# Mutating a minibinder against a Salinimonas glycosyltransferase

The target is a glycosyltransferase family 2 protein from Salinimonas.

Target sequence: MKTLNKGQNIDFIIATHEDDAGALSRVSAISSSFPLARIIVVDSSSTTYKSQSRLASTLKTLGTRASYVDCDTPCRYSCYQKAMANLQGDYVAFRTHHKLMDETLTALGVNTSEPADVFVTHPGDETQQSVAGLEAIVFNRSFVEQNNPFSEPANFDEKKFIDTALGAARGVSKAVAA

Starting binder: HEEDDEDLLEDIAYLLELLADMMKKIMKRRKKKGKYKDKDGDYDYDDVIEDLYYLAIFFLLLLKAHEREERRRRRSQ

Predicted starting complex, target first:
């Protein structure tokens, strides 16, 4: 049985652009809720911003659970495409460098005991809520790789991909925050 | 060791600068008031505290990582 307890076997992908504070804040937030997870930070910042940044070196000093990937295309989905080549866990979660939804991340880590292609959390009441975005979903890695969603990142439609993925997935598991 | 101390001090200076930049952005956002929901949601005082809390947590994790490196180096001497 594979478990998502404390983030074991989950790779978290953070796409960031000229926002080291946001990226590092998210690294520590994920690490606090999912101490066994891997975190892949993909940095699409300009060359000038990167030259003044210690993002890569601080992640390296932090150790084996967090890693840095350089990206020269300032597009969130290009960052996700590049991160796909670096996955090692059985599950993958896509995070932005925006505000963290602590309750959603905690719920994902606690209530996943069944194998599934997709794990979905809903903020608050689940009765009539739709999936808000990629941040609410933890995917089985093989499912994402087979679907290759970021092959054309400039044309990626997040809502369309989520709707299609939920319709095509085998074994959708839900966790309700609260 | 002077070079290890320099890396630590540079990391501290870097993180303090990030904290200062975050505080400036938050003060600017606070002055704007008027708000509507977007993909990032509302950004209020509790969101500010949460962001600062997790950046401080990263700072502590990095300090702990530097201490682990120092202990490992001492044992290999």
């Amino acid at each position: 049985m594979k478990t998502l307890n404390k983030g074991q076997n989950i790779d978290f992908i953070i796409a960031t652009h000229e926002d080291d504070a946001g990226a590092l804040s998210r690294v520590s937030a994920i690490s606090s809720s999912f101490p066994l997870a891997r975190i892949i930070v993909v940095d699409s910042s300009s060359t000038t911003y990167k030259s003044q940044s210690r993002l890569a070196s601080t992640l390296k000093t932090l150790g084996t659970r967090a890693s840095y990937v350089d990206c020269d295309t300032p597009c969130r989905y290009s960052c996700y495409q590049k991160a796909m080549a670096n996955l090692q866990g059985d599950y993958v979660a896509f995070r932005t460098h925006h505000k963290l939804m602590d309750e959603t991340l905690t719920a994902l880590g606690v209530n996943t005991s069944e194998p599934a292609d997709v794990f979905v959390t809903h903020p608050g009441d689940e009765t009539q809520q739709s999936v808000a975005g990629l941040e609410a979903i933890v995917f089985n890695r093989s499912f994402v790789e087979q679907n290759n969603p970021f092959s054309e990142p400039a044309n990626f439609d997040e809502k369309k991909f989520i709707d299609t993925a939920l319709g095509a997935a085998r074994g959708v598991s839900k966790a309700v925050a609260a | 060791h002077e070079e290890d101390d320099e890396d630590l001090l540079e990391d501290i200076a870097y993180l303090l600068e990030l904290l200062a930049d975050m505080m400036k952005k938050i003060m600017k956002r606070r002055k704007k008031k008027g708000k509507y929901k977007d993909k990032d949601g509302d950004y209020d005082y509790d969101d500010v505290i949460e962001d600062l809390y997790y950046l401080a947590i990263f700072f502590l994790l990095l300090l702990k990582a530097h201490e682990r490196e120092e202990r490992r180096r001492r044992r290999s001497q």

All structures and binding effects here, however plausible, are predictions and not measurements.

## Lysine 39 to tyrosine, isoleucine 57 to threonine

Should both mutations be made to the starting baseline, recognition of the target is predicted to deteriorate. Binder loop position 39 makes no lasting contact either way. In helix 2, Ile57 rests against target Ser28, whereas the smaller threonine only grazes Ser28 and Ser32. Lost packing may contribute, but neither mutation is isolated or kept.

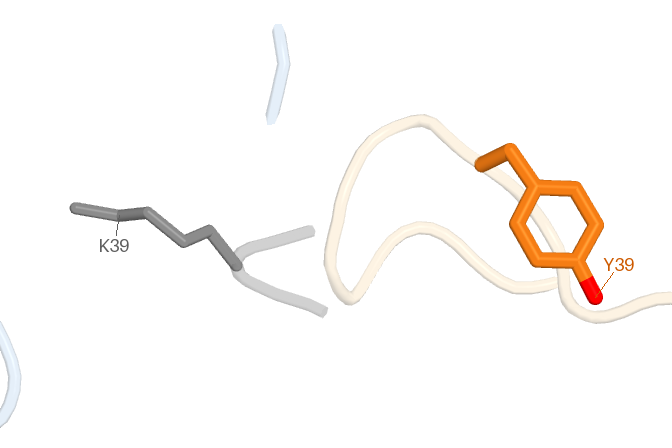
Lysine 39 to tyrosine, with the old binder laid onto the new pose, the old side chain gray, the new orange, and no target residue (otherwise blue) near enough to draw. Dashes in these pictures mark polar contacts in a single prediction; the discussion ignores those that don't recur across predictions.

## Phenylalanine 58 to lysine, arginine 68 to isoleucine

This pair, applied to the baseline, yields a far looser predicted binder, with no reliable placement on the target. In helix 2, Phe58 lies against target Leu24, Val27, Thr58 and Leu62, while Arg68 only brushes that leucine. Burying a charge in this largely nonpolar patch is the likelier problem.

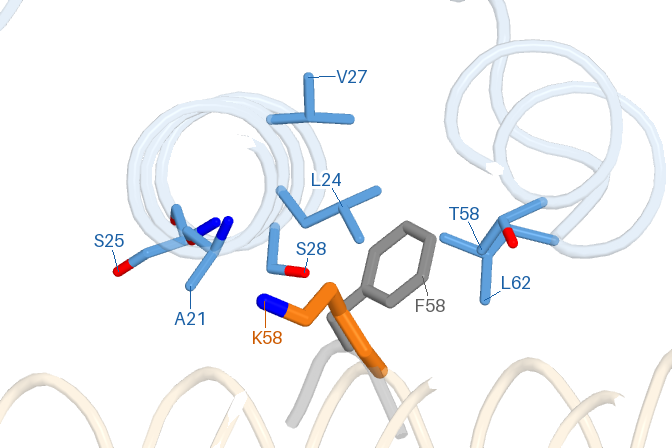
Phenylalanine 58 to lysine, with target Leu24, Val27, Thr58 and Leu62.

## Tyrosine 14 to phenylalanine, leucine 61 to phenylalanine

The modeled complex suggests that these mutations greatly loosen binding. In helix 1, Phe14 keeps the tyrosine's packing but loses hydrogen bonds to target Asp20 and the Leu55 backbone. In helix 2, Leu61 hardly reaches the target, whereas Phe61 meets its Ser28 and Ser31. Nearby, binder Leu62 and His66 lose contact with target Thr58 and Thr61, respectively. The cost cannot be assigned to one mutation.

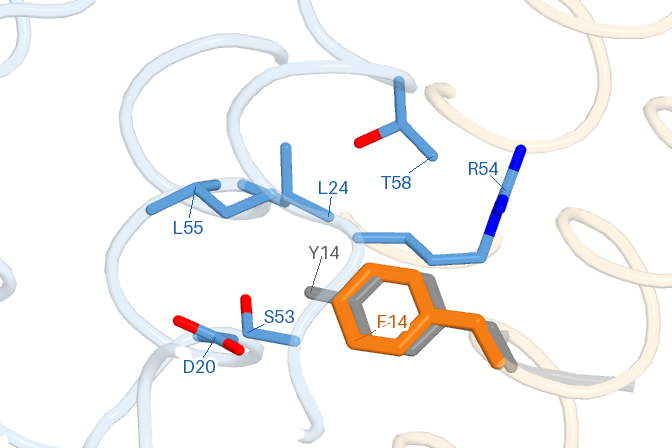
Tyrosine 14 to phenylalanine, with target Asp20, Arg54, Leu55 and Thr58.

## Phenylalanine 58 to tyrosine, glutamate 69 to leucine

Should these mutations be made, predicted recognition deteriorates sharply, and no dependable pose emerges. Binder Glu69 only skims target Thr61, so suspicion falls on position 58, where an added hydroxyl may be too polar or bulky for the patch around target Leu24.

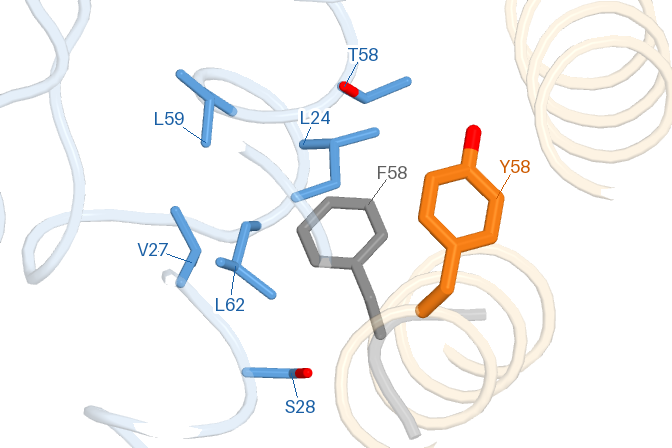
Phenylalanine 58 to tyrosine, laid onto the earlier pose, with target Leu24, Val27, Thr58 and Leu62.

## Aspartate 11 to asparagine, isoleucine 26 to valine

These helix 1 mutations yield a tighter predicted binder. Asp11 forms a salt bridge with target Arg54. Asn11 instead hydrogen-bonds to Arg54 and Ser57 and sits against the target's Thr58, while binder Asp7 picks up a salt bridge to the arginine. An amide both donates and accepts hydrogen bonds, which plausibly suits this polar spot. Position 26 stays clear of the target, though an indirect effect remains possible. This mutant becomes the baseline.

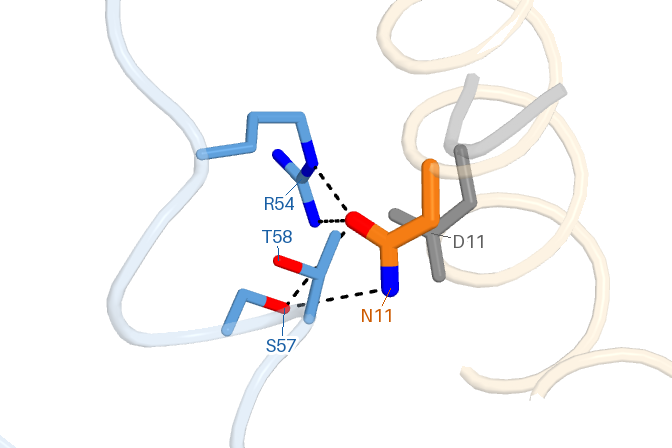
Aspartate 11 to asparagine, with target Arg54, Ser57 and Thr58.

## Aspartate 7 to arginine, leucine 18 to threonine

Modeling suggests that this helix 1 pair greatly loosens binding, leaving the pose uncertain. Arg7 puts a positive charge where aspartate pairs with target Arg54, and Thr18 shortens a side chain that covers target Asp20 and Ala21. Repulsion, lost packing or both could be responsible.

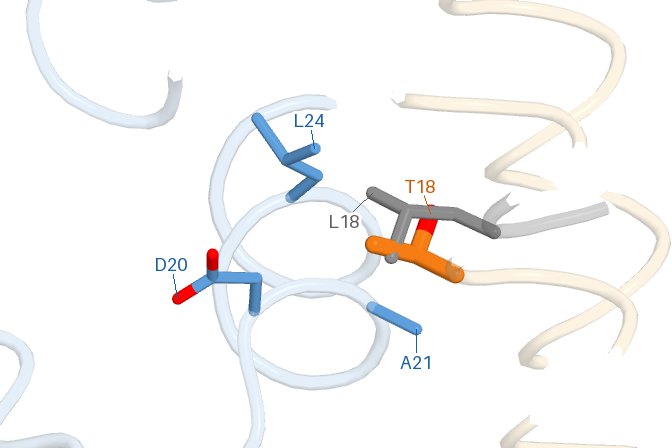
Leucine 18 to threonine, with target Asp20, Ala21 and Leu24.

## Glutamate 10 to lysine, tyrosine 14 to phenylalanine

Should both be made, recognition is expected to continue essentially unaltered, and the baseline stands. Binder Lys10 still lies along target Arg54, but like charges replace the salt bridge. Phe14 loses the tyrosine's hydrogen bonds and its contact with target Thr58. The contacts do not explain this tolerance. It suggests that the hydroxyl is dispensable here, and that the earlier Phe14 mutant suffered from Phe61 or its different background.

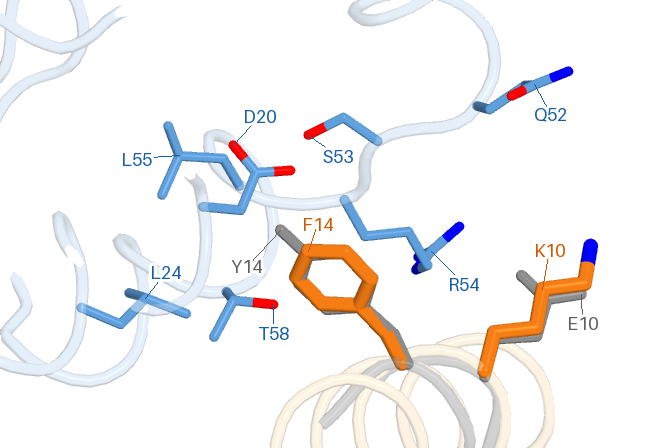
Tyrosine 14 to phenylalanine and glutamate 10 to lysine, with target Asp20, Arg54 and Leu55.

## Aspartate 7 to glutamine, glutamate 50 to tryptophan

This pair yields a predicted binder about equivalent to the baseline and is not kept. Gln7 gives up the salt bridge and barely reaches target Arg54. In helix 2, Glu50 has no stable contact, and Trp50 merely grazes target Ser25. Both positions appear peripheral.

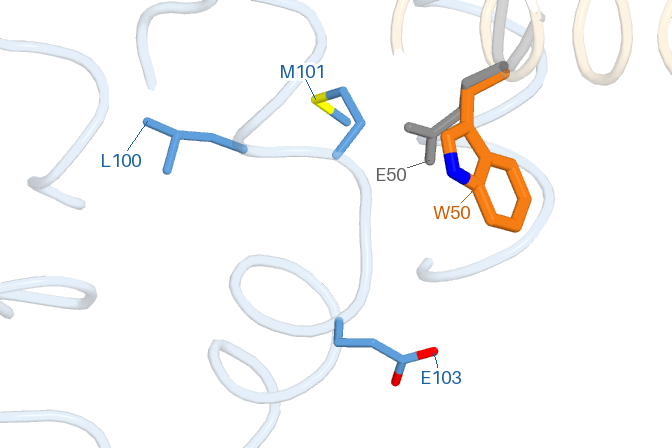
Glutamate 50 to tryptophan, with target Leu100, Met101 and Glu103.

## Tyrosine 43 to proline, tyrosine 54 to glutamate

The model suggests that these mutations loosen binding severely. Binder loop residue Tyr43 only brushes target His98, and proline loses that touch. In helix 2, Tyr54 spreads over target Ser25, Ser28 and Ala29, with a backbone hydrogen bond to Ser28, while Glu54 holds none of them. A broad ring probably covers these small residues better than a carboxylate, although proline could also distort the loop.

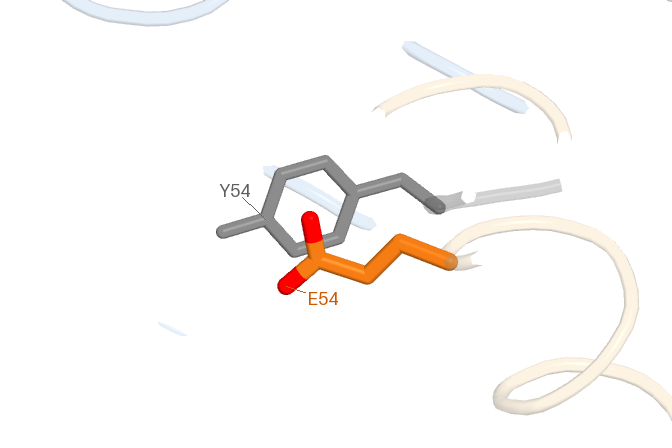
Tyrosine 54 to glutamate, with the old binder laid onto the new pose and no target residue near enough to draw.

## Tyrosine 14 to glutamate, leucine 55 to serine

Should these be made, computed recognition deteriorates drastically, with no trustworthy pose. Glu14 replaces a well-packed ring with a negative charge near target Asp20. In helix 2, Ser55 removes a leucine that covers target Ala21 and Leu24. Either could undermine the center of the interface.

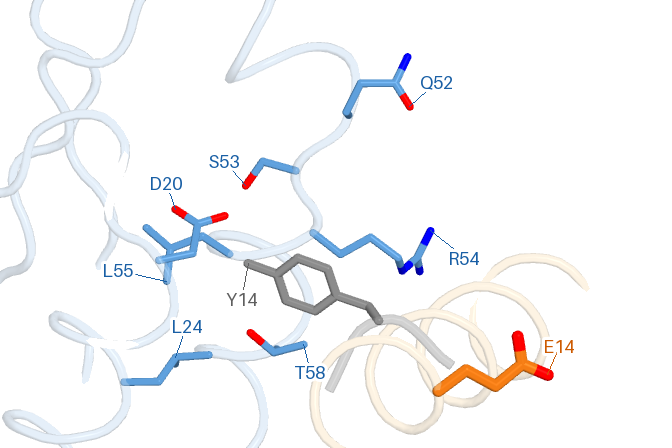
Tyrosine 14 to glutamate, laid onto the earlier pose, with target Asp20, Leu24, Arg54 and Leu55.

## Tyrosine 14 to tryptophan, leucine 61 to tyrosine

This pair, applied to the baseline, yields a tighter predicted binder. Trp14 loses the tyrosine's hydrogen bonds but keeps its packing and extends to target Leu24. Where Leu61 makes only glancing contact, Tyr61 lies on target Thr61 and Leu62 and hydrogen-bonds to that threonine's backbone, which a phenylalanine side chain cannot do. Broader coverage and the new bond may both help. The mutant becomes the baseline.

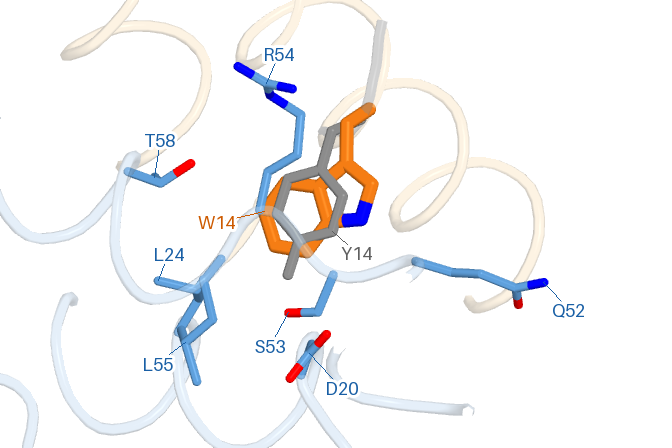
Tyrosine 14 to tryptophan, with target Asp20, Leu24, Ser53, Arg54, Leu55 and Thr58.

## Aspartate 47 to glutamate, tyrosine 54 to asparagine

The modeled complex suggests that these helix 2 mutations loosen binding. Glu47 loses the salt bridge to target Lys99. Asn54 hydrogen-bonds to target Ser25 but no longer packs against Ser28, and binder Leu18 slips off target Ala21. The new bond apparently does not make up for the losses.

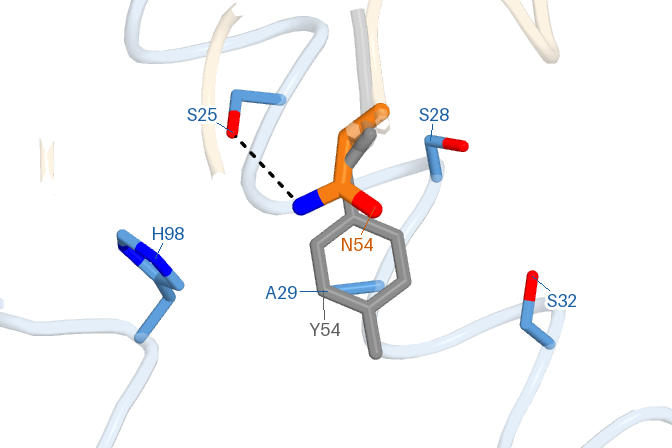
Tyrosine 54 to asparagine, with target Ser25, Ser28 and Ala29.

## Leucine 8 to valine, tyrosine 54 to asparagine

Should this pair be introduced, recognition is predicted to deteriorate greatly. Asn54 repeats its trade of target Ser28 packing for a Ser25 hydrogen bond, pointing to the missing ring as a shared cause. Val8 loses only a faint touch on target Thr61, so contacts do not explain the steeper fall. Valine's lower helix propensity might weaken helix 1.

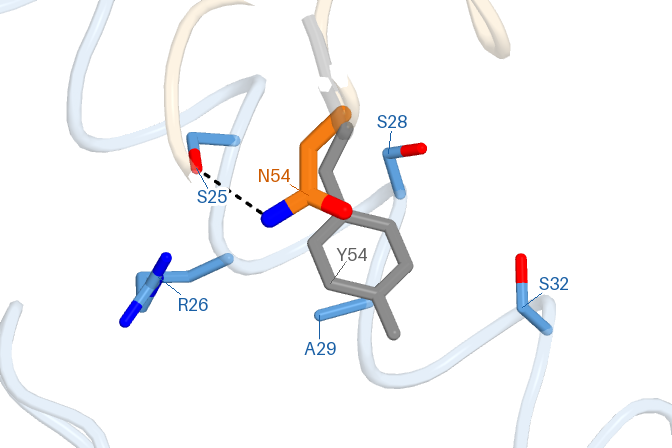
Tyrosine 54 to asparagine, with target Ser25, Arg26, Ser28 and Ala29.

## Tryptophan 14 to phenylalanine, aspartate 51 to glutamate

These mutations yield a looser predicted binder. The smaller Phe14 no longer reaches target Leu24. In helix 2, Glu51 keeps hold of target Ser25 but exchanges packing and a hydrogen bond with His98 for contact with Leu100. Binder Tyr61 also lets go of target Thr61. Either mutation could contribute.

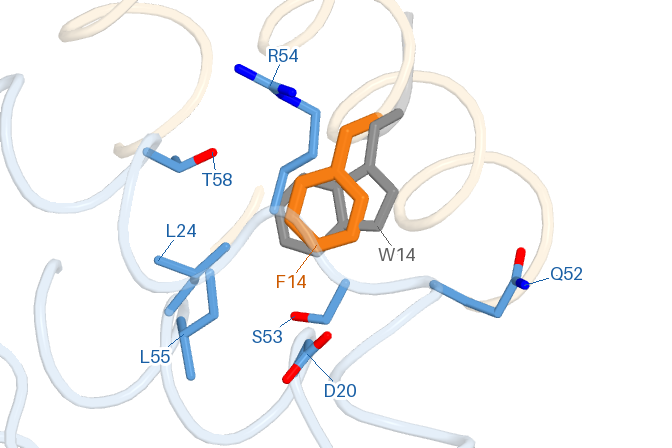
Tryptophan 14 to phenylalanine, with target Asp20, Leu24, Arg54 and Leu55.

## Aspartate 51 to glutamate, phenylalanine 58 to leucine

Modeling suggests that this pair leaves binding about unchanged, so the baseline stays. Glu51 again loses target His98, and its tolerance here implicates Phe14 in the previous mutant. Leu58 gives up target Ser28 and Thr58 but keeps the target's Leu24 and Leu62. Nonpolar character seems to matter more here than aromaticity.

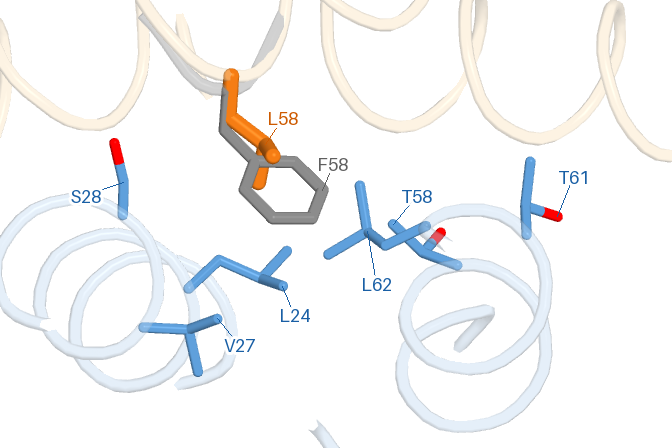
Phenylalanine 58 to leucine, with target Leu24, Ser28, Thr58 and Leu62.

## Aspartate 47 to glutamate, isoleucine 57 to arginine

Should both be made, predicted recognition continues much as before, and neither is kept. Glu47 again loses target Lys99. In this baseline Ile57 only skims target Ser28 and Ser32, while Arg57 hydrogen-bonds to Ser32. Either these effects cancel or both are minor.

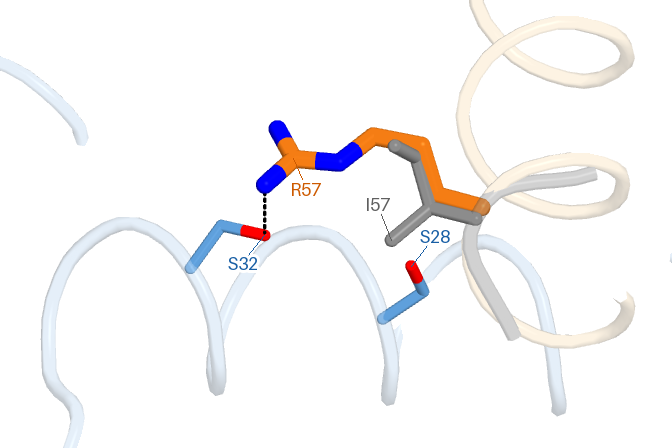
Isoleucine 57 to arginine, with target Ser28 and Ser32.

## What the predictions favor

The best design carries aspartate 11 to asparagine, isoleucine 26 to valine, tyrosine 14 to tryptophan and leucine 61 to tyrosine. Its interface is modeled with confidence.

Final binder: HEEDDEDLLENIAWLLELLADMMKKVMKRRKKKGKYKDKDGDYDYDDVIEDLYYLAIFFLYLLKAHEREERRRRRSQ

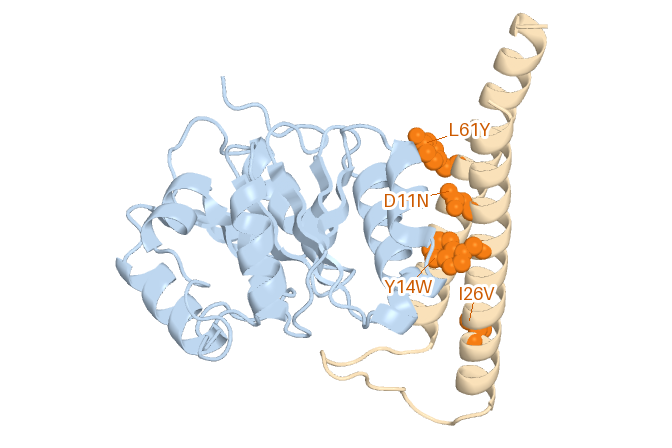
The final complex, with the target pale blue, the binder pale orange and mutated side chains as orange spheres.

Because mutations come in pairs, individual preferences are inferences. The predictions favor a large aromatic at binder position 14, ideally tryptophan reaching target Leu24, and a nonpolar phenylalanine or leucine at 58 against the target's Leu24 and Leu62. They favor tyrosine at 54 over target Ser25, Ser28 and Ala29, and retaining the leucines at 18 and 55 beside target Ala21. Around this core, they favor asparagine at 11, bonding to target Arg54 and Ser57, and tyrosine at 61, bonding to the target Thr61 backbone.

The salt bridges from binder positions 7, 10 and 47 each appear negotiable. The changes to avoid put charge at 14, 54 or 58, add a hydroxyl to the ring at 58, or shrink 18, 54 or 55 to small polar residues.